The target is a WYL domain-containing protein from Paenibacillus: MERYIGHIIEVIYLDIDNKTKQRRIEVLMVENGLVKAFCHQRQALRMIRIENILAVKQVSVSSRVS

The starting antibody Fv, with its heavy (H:) and light (L:) chains each numbered sequentially: VH: EVQLVQSGAEVKKPGSSVKVSCKASGYTFTDYAIHWVRQAPGQGLEWIGEIVTYYDKANYNQKFKDRATLTVDKSTSTAYMELSSLRSEDTAVYYCARERYVKDDHTVLEIWGQGTLVTVSS VL: DIQMTQSPSSVSASVGDRVTITCKASQGIGSYLAWYQQKPGKSPKLLIYAKGNRQSGVPSRFSDSGSGTDFTLTISSLQPEDFATYFCQQDYSDTWTFGGGTKVEIK

Predicted structure:
């Protein structure tokens, strides 16, 4: 997951009710088995457990100007 | 200690604007969104919106979208809520609150400011 | 917007009573619910969040149940410090909504 920091990816993951969700996220930080991300659909920060991530697809490299 | 300290009570005339501040301390300000919730006297809680402090990106309850403006000053760890075109029904205590993520996609309001009374009267 | 309907709007009870507060969502919200306590003149305080998780420092006499649309907060043995107003809140949708509140008064 660390390789996705600064990238926009699509993830399929299990929510609190063990239902699958698909979200387009920008990965901000990976720490202690958690992914901190900005979710583009909800326009809000999210914290996703790595163990609950079922699949990852890199959408396009969204390079940020640093 | 994590704290949110709000600006003092305000008395406003109808048609004017109010800007309430919320100073955060004890944590990394950009790690969490700040939410704004109001409570009219003797009534329940109403969510105004949130601001994603990392991106300075606000999300609003549609009811307030045309009159509310949420901003942040990262350098002072301070969030602001401005409400324009004030009416008597805007008389309420306005709270800021910091979110906490508790499980995938579930978020709660763990830390609350002390509240700011805004009174709108002629 | 998802409407959260609490009942009763108020209840009078004696110390030691079992108090039950209900919260109904206008559509399914899964387990995306939290309960808050607010004492007069104070800010709301988080009590319980999804799947019966009590916030640190909240006594075990507070519990919740339910999922989907129907939720219940229970105080198993009412104490004098439990005199407060209680709110449910959903974070399932992009617009967060609270229930109208239930005021618990001690007889």

All structures and binding outcomes here are computed, and none has been tested experimentally.

## Round 1: H:D105T and L:D91E

H:Asp105, in CDR-H3, hydrogen-bonds to target Tyr13 and forms salt bridges with target Lys21 and Arg46. The backbone of L:Asp91 bonds to target Arg42. In the prediction, the pair appears highly detrimental to binding. No reliable complex emerges, so the starting sequence remains the working design. Removing a negative charge beside two positive residues is a plausible cause, though either swap could be responsible.

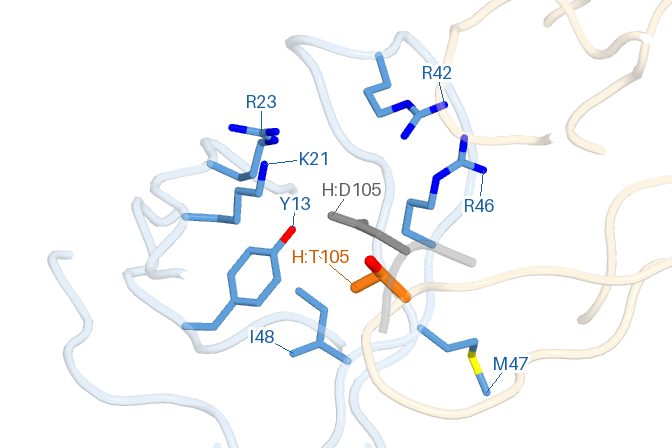
H:D105T, with the old side chain gray, the new one orange, and target residues including Tyr13, Lys21 and Arg46 blue. In every panel, a dashed line is a polar contact in that particular model; some don't hold up in repeat predictions, and the text doesn't count them.

## Round 2: H:D31T and H:Y55N

H:Asp31 holds target Lys36 through a backbone hydrogen bond and a salt bridge. H:Tyr55, in CDR-H2, bonds to target Glu26 and rests against target Phe38. In a word, the predicted effect is neutral, and neither swap is kept. H:Thr31 retains only the backbone bond, and H:Asn55 just grazes target Phe38. H:Lys57 now meets that ring, perhaps compensating.

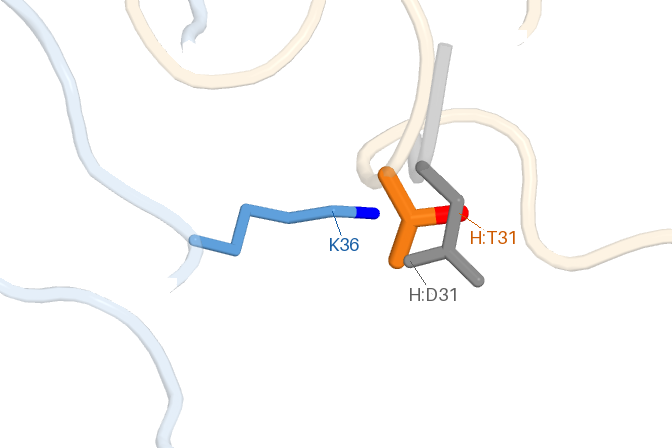
H:D31T beside target Lys36.

## Round 3: H:N59M and L:S31L

H:Asn59 lies against target Gln43 and bonds to its backbone, while L:Ser31 bonds to target Asp17 through both backbone and side chain. With these swaps, the modeled hold on the target loosens sharply, and both are dropped. The binder cannot be placed reliably, possibly because the greasy replacements cannot supply those side-chain hydrogen bonds.

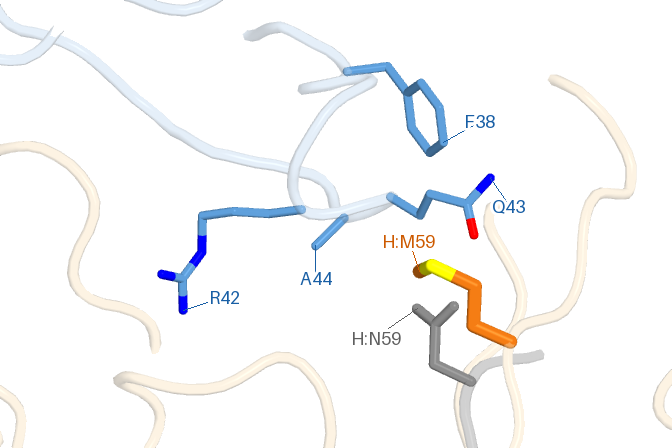
H:N59M near target Phe38, Arg42 and Gln43.

## Round 4: H:V52I and H:Y55F

H:Val52 sits against target Phe38 and Leu45, and H:Tyr55 bonds to target Glu26. The change seems to hurt predicted binding badly and is discarded. There is no trustworthy structure to inspect. Since round 2 tolerates losing the Glu26 bond, crowding by the larger isoleucine is a reasonable suspect.

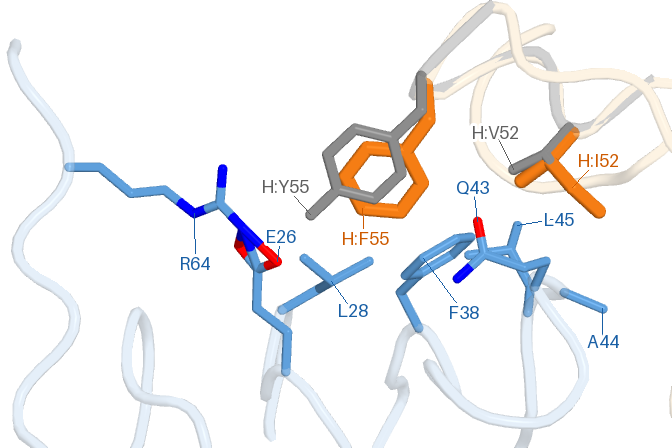
H:V52I and H:Y55F overlaid on the earlier pose, near target Glu26, Phe38 and Leu45.

## Round 5: H:Y55L and L:G30S

H:Tyr55 contacts target Glu26 and Phe38, while L:Gly30 only brushes target Asp17. Relative to the working design, this is predicted to be a much poorer binder, so it is set aside. Its placement is uncertain, and the old contacts do not explain the loss. Glycine may permit a CDR-L1 shape that serine disfavors.

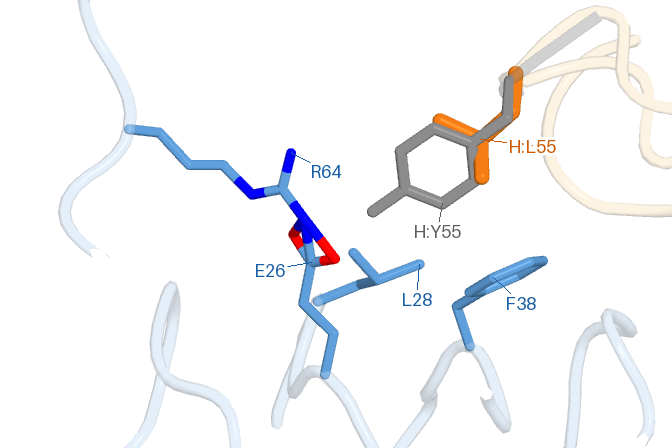
H:Y55L overlaid on the earlier pose, near target Glu26, Leu28 and Phe38.

## Round 6: H:Y101F and H:D105G

H:Tyr101 lies across target Leu45, Arg46 and Met47, and H:Asp105 engages target Tyr13, Lys21 and Arg46. These CDR-H3 swaps appear severely detrimental to computed binding and are not retained. No convincing complex forms. Phenylalanine removes just a hydroxyl, whereas glycine removes a charged side chain and frees the backbone, making it the likelier cause.

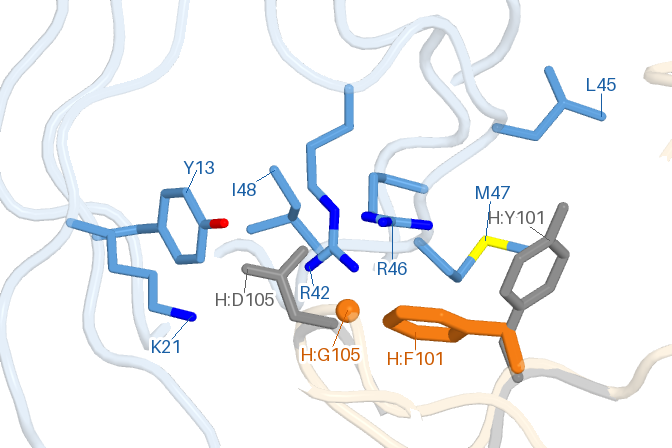
H:Y101F and H:D105G overlaid on the earlier pose, near target Tyr13, Lys21, Arg46 and Met47.

## Round 7: H:D105G and L:S31I

Both original residues make polar contacts: H:Asp105 with target Tyr13, Lys21 and Arg46, and L:Ser31 with target Asp17. Summed up briefly, the prediction is far worse, and the working design stands. Again the binding geometry is unresolved. Every variant replacing either residue fares poorly, suggesting that these polar side chains matter, although neither is changed alone.

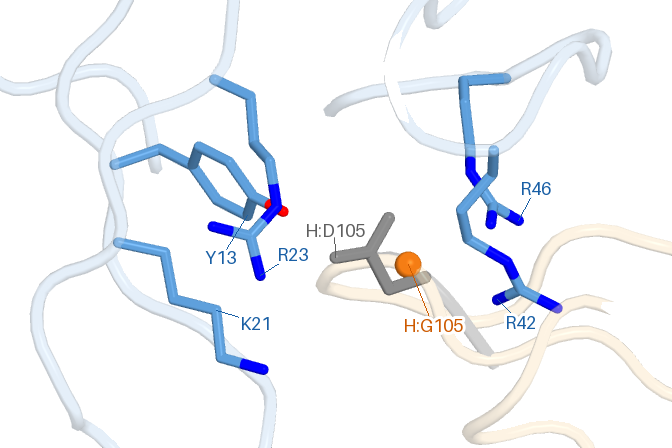
H:D105G near target Tyr13, Lys21 and Arg46.

## Round 8: H:V52L and L:K51Y

H:Val52 touches target Phe38 and Leu45. L:Lys51, in CDR-L2, leans on target Ile16 and bonds to its backbone. With this pair, the predicted grip weakens greatly, and neither swap is kept. The model offers no dependable arrangement. Leucine may fit poorly in valine's space, or a rigid ring may be unable to mimic lysine's flexible reach.

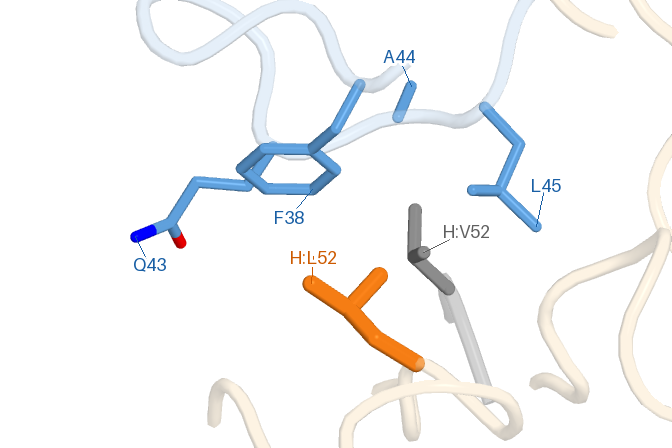
H:V52L near target Phe38 and Leu45.

## Round 9: H:V102L and L:K51R

H:Val102 has no consistent target contact, while L:Lys51 engages target Ile16. The change seems to do little to predicted binding and is not carried forward. H:Leu102 skims target Met47, and H:Lys103 shifts from target Ile16 to Arg49. L:Arg51 stays against target Ile16 but trades the hydrogen bond for a salt bridge with target Asp17, so another long, positive side chain apparently serves here.

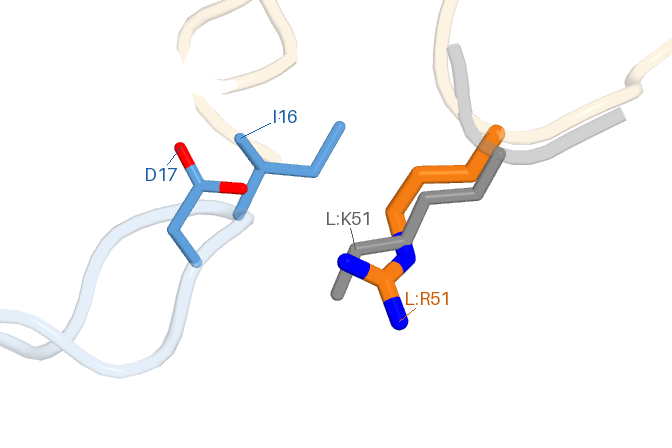
L:K51R beside target Ile16 and Asp17.

## Round 10: H:K103P and L:S93G

H:Lys103, in CDR-H3, rests on target Ile16, and the backbone of L:Ser93 bonds to target Arg42. Relative to the working design, the pair makes a far better predicted binder, and both swaps are carried forward.

H:Pro103 nestles against target Leu34, Met47 and Arg49. Its neighbor H:Asp104 gains packing against target Arg49 and Asn52, plus a salt bridge with that arginine. L:Gly93 preserves the backbone bond, which needs no side chain. Proline plausibly stiffens the loop, suits the hydrophobic surface and removes a positive charge near target Arg49, but its contribution cannot be separated from glycine's.

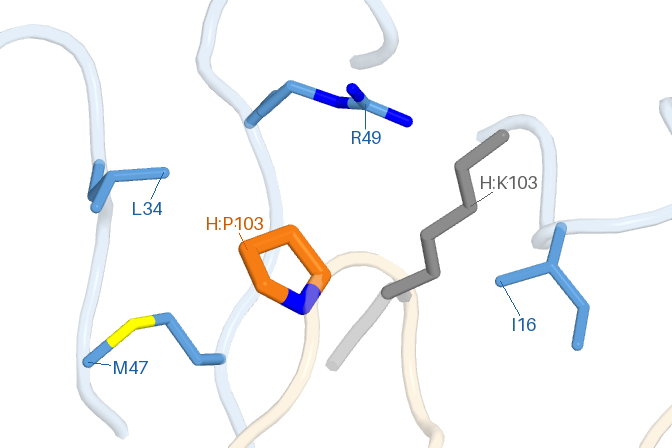
H:K103P among target Ile16, Leu34, Met47 and Arg49.

## Round 11: H:Y55D and L:A50G

H:Tyr55 now touches target Leu28 as well as Glu26 and Phe38, while L:Ala50 scarcely reaches target Ile16. The swaps appear strongly detrimental to modeled binding and are dropped. No credible complex results. Aspartate may be repelled by target Glu26, which would explain why the similarly sized but uncharged asparagine is tolerated.

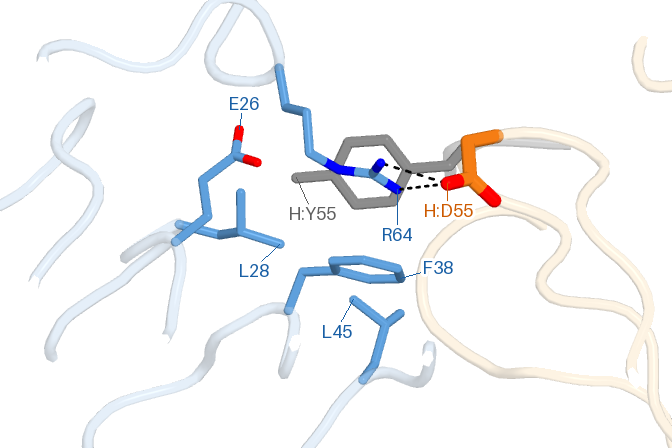
H:Y55D near target Glu26, Leu28 and Phe38.

## Round 12: H:V52Y and L:D94Y

H:Val52 contacts target Leu45, and L:Asp94 forms a salt bridge with target Arg42. In short, the predicted result is much worse, and neither swap is kept.

H:Tyr52 spreads over target Phe38, Gln43, Ala44 and Leu45, bonding to the Gln43 backbone. L:Tyr94 meets target Gln41 and Arg42, bonding to the Gln41 backbone. However, the salt bridges to target Arg42 and Lys36 disappear, as do the H:Lys57 packing and H:Asn59 hydrogen bond at target Gln43. The bulky rings seem to displace interactions worth more than those they add.

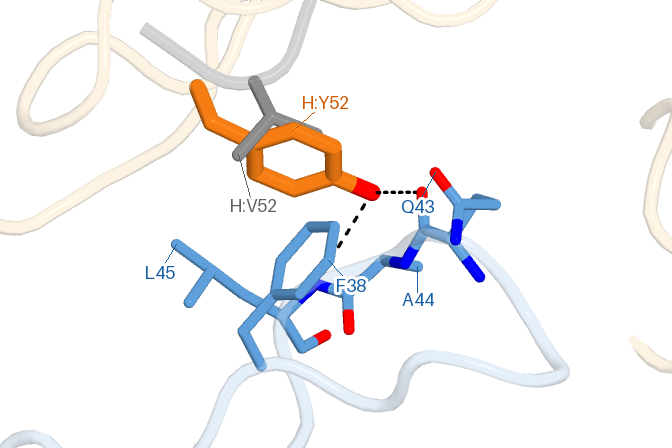
H:V52Y against target Phe38, Gln43, Ala44 and Leu45.

## Round 13: H:R100N and H:V108G

Neither H:Arg100 nor H:Val108 touches the target consistently. With these swaps, the computed hold loosens drastically, so the working design stays. The binder has no well-defined placement, and direct contacts cannot explain why. These residues may support the shape of CDR-H3.

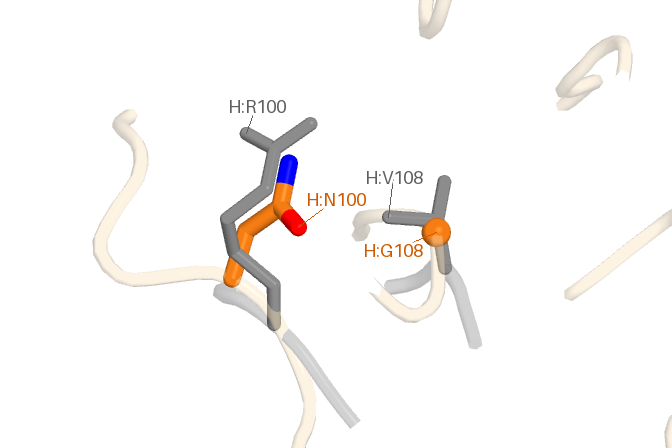
H:R100N and H:V108G, with no target residue close enough to show.

## Round 14: H:Y55N and H:K57N

H:Tyr55 contacts target Glu26, Leu28 and Phe38, and H:Lys57 lies along target Gln43. The change seems to make little predicted difference and is not adopted. H:Asn55 hardly reaches target Phe38, but H:Asn57 settles against it and bonds to the backbone of target Gln43, while H:Tyr54 takes over bonding to target Glu26. Elsewhere, H:Asp105 loses packing with target Arg46, and L:Tyr32 its bond to target Lys21. Gains and losses apparently balance.

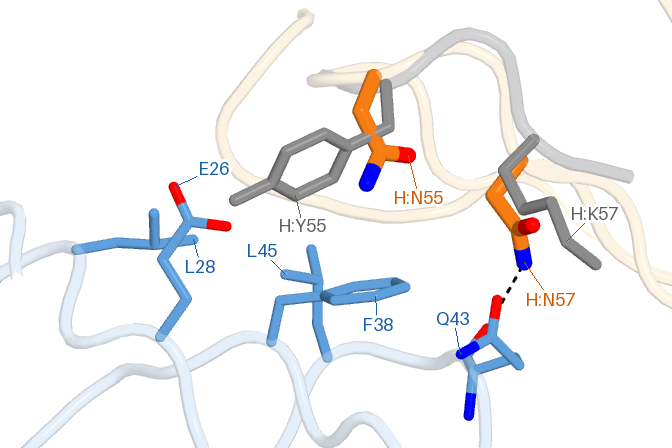
H:Y55N and H:K57N near target Glu26, Phe38 and Gln43.

## Round 15: H:Y54I and H:D104E

H:Tyr54 rests on target Leu28. H:Asp104 contacts target Asp15, Ile48, Arg49 and Asn52, with a salt bridge to Arg49 and hydrogen bonds to its backbone and to Asn52. Relative to the working design, this is a better predicted binder, and both swaps are kept.

H:Glu104 preserves those interactions, H:Ile54 only grazes target Leu45, and H:Val52 gains target Ala44. The salt bridges from H:Asp31 to target Lys36 and H:Asp105 to target Lys21 are lost, along with H:Tyr55's contact with target Leu28. The contacts do not readily explain the gain, though glutamate's longer reach may ease the geometry.

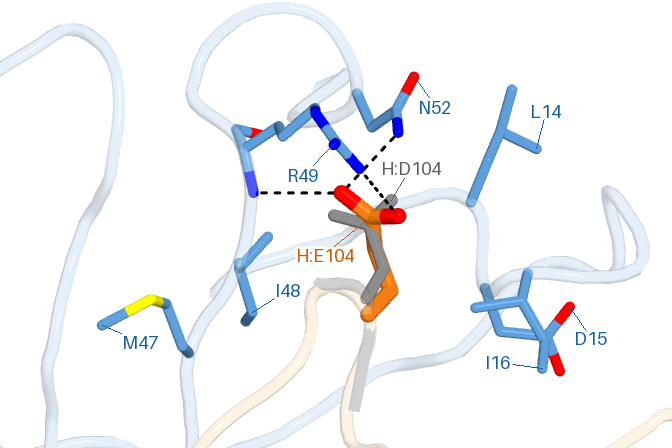
H:D104E among target Asp15, Ile48, Arg49 and Asn52.

## The final design

The best design, predicted to bind far better than the start, carries H:Y54I, H:K103P, H:D104E and L:S93G: VH: EVQLVQSGAEVKKPGSSVKVSCKASGYTFTDYAIHWVRQAPGQGLEWIGEIVTIYDKANYNQKFKDRATLTVDKSTSTAYMELSSLRSEDTAVYYCARERYVPEDHTVLEIWGQGTLVTVSS VL: DIQMTQSPSSVSASVGDRVTITCKASQGIGSYLAWYQQKPGKSPKLLIYAKGNRQSGVPSRFSDSGSGTDFTLTISSLQPEDFATYFCQQDYGDTWTFGGGTKVEIK

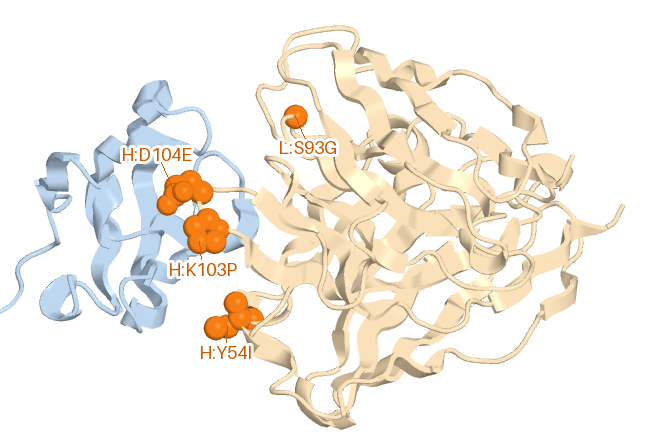
The final complex, with the target pale blue, the binder pale orange and changed side chains as orange spheres.

The predictions favor a CDR-H3 that combines hydrophobic packing with acidic side chains. H:Tyr101 and H:Pro103 cover target Leu34, Leu45 and Met47, H:Glu104 pairs with target Arg49, and H:Asp105 meets target Tyr13 and Arg46. In CDR-H2, they favor compact H:Val52 against target Phe38 and Leu45, tyrosine or asparagine at H:55, and polar H:Asn59 beside target Gln43. The light chain does best with small, polar L:Ser31 at target Asp17, lysine or arginine at L:51, and the CDR-L3 backbone and acidic L:Asp94 holding target Arg42.

They disfavor extra bulk at H:52, negative charge at H:55, greasy residues at L:31, loss of the acid at H:105, and trimming H:Arg100 and H:Val108 together. Because every swap comes paired with another, each single-position preference remains an inference.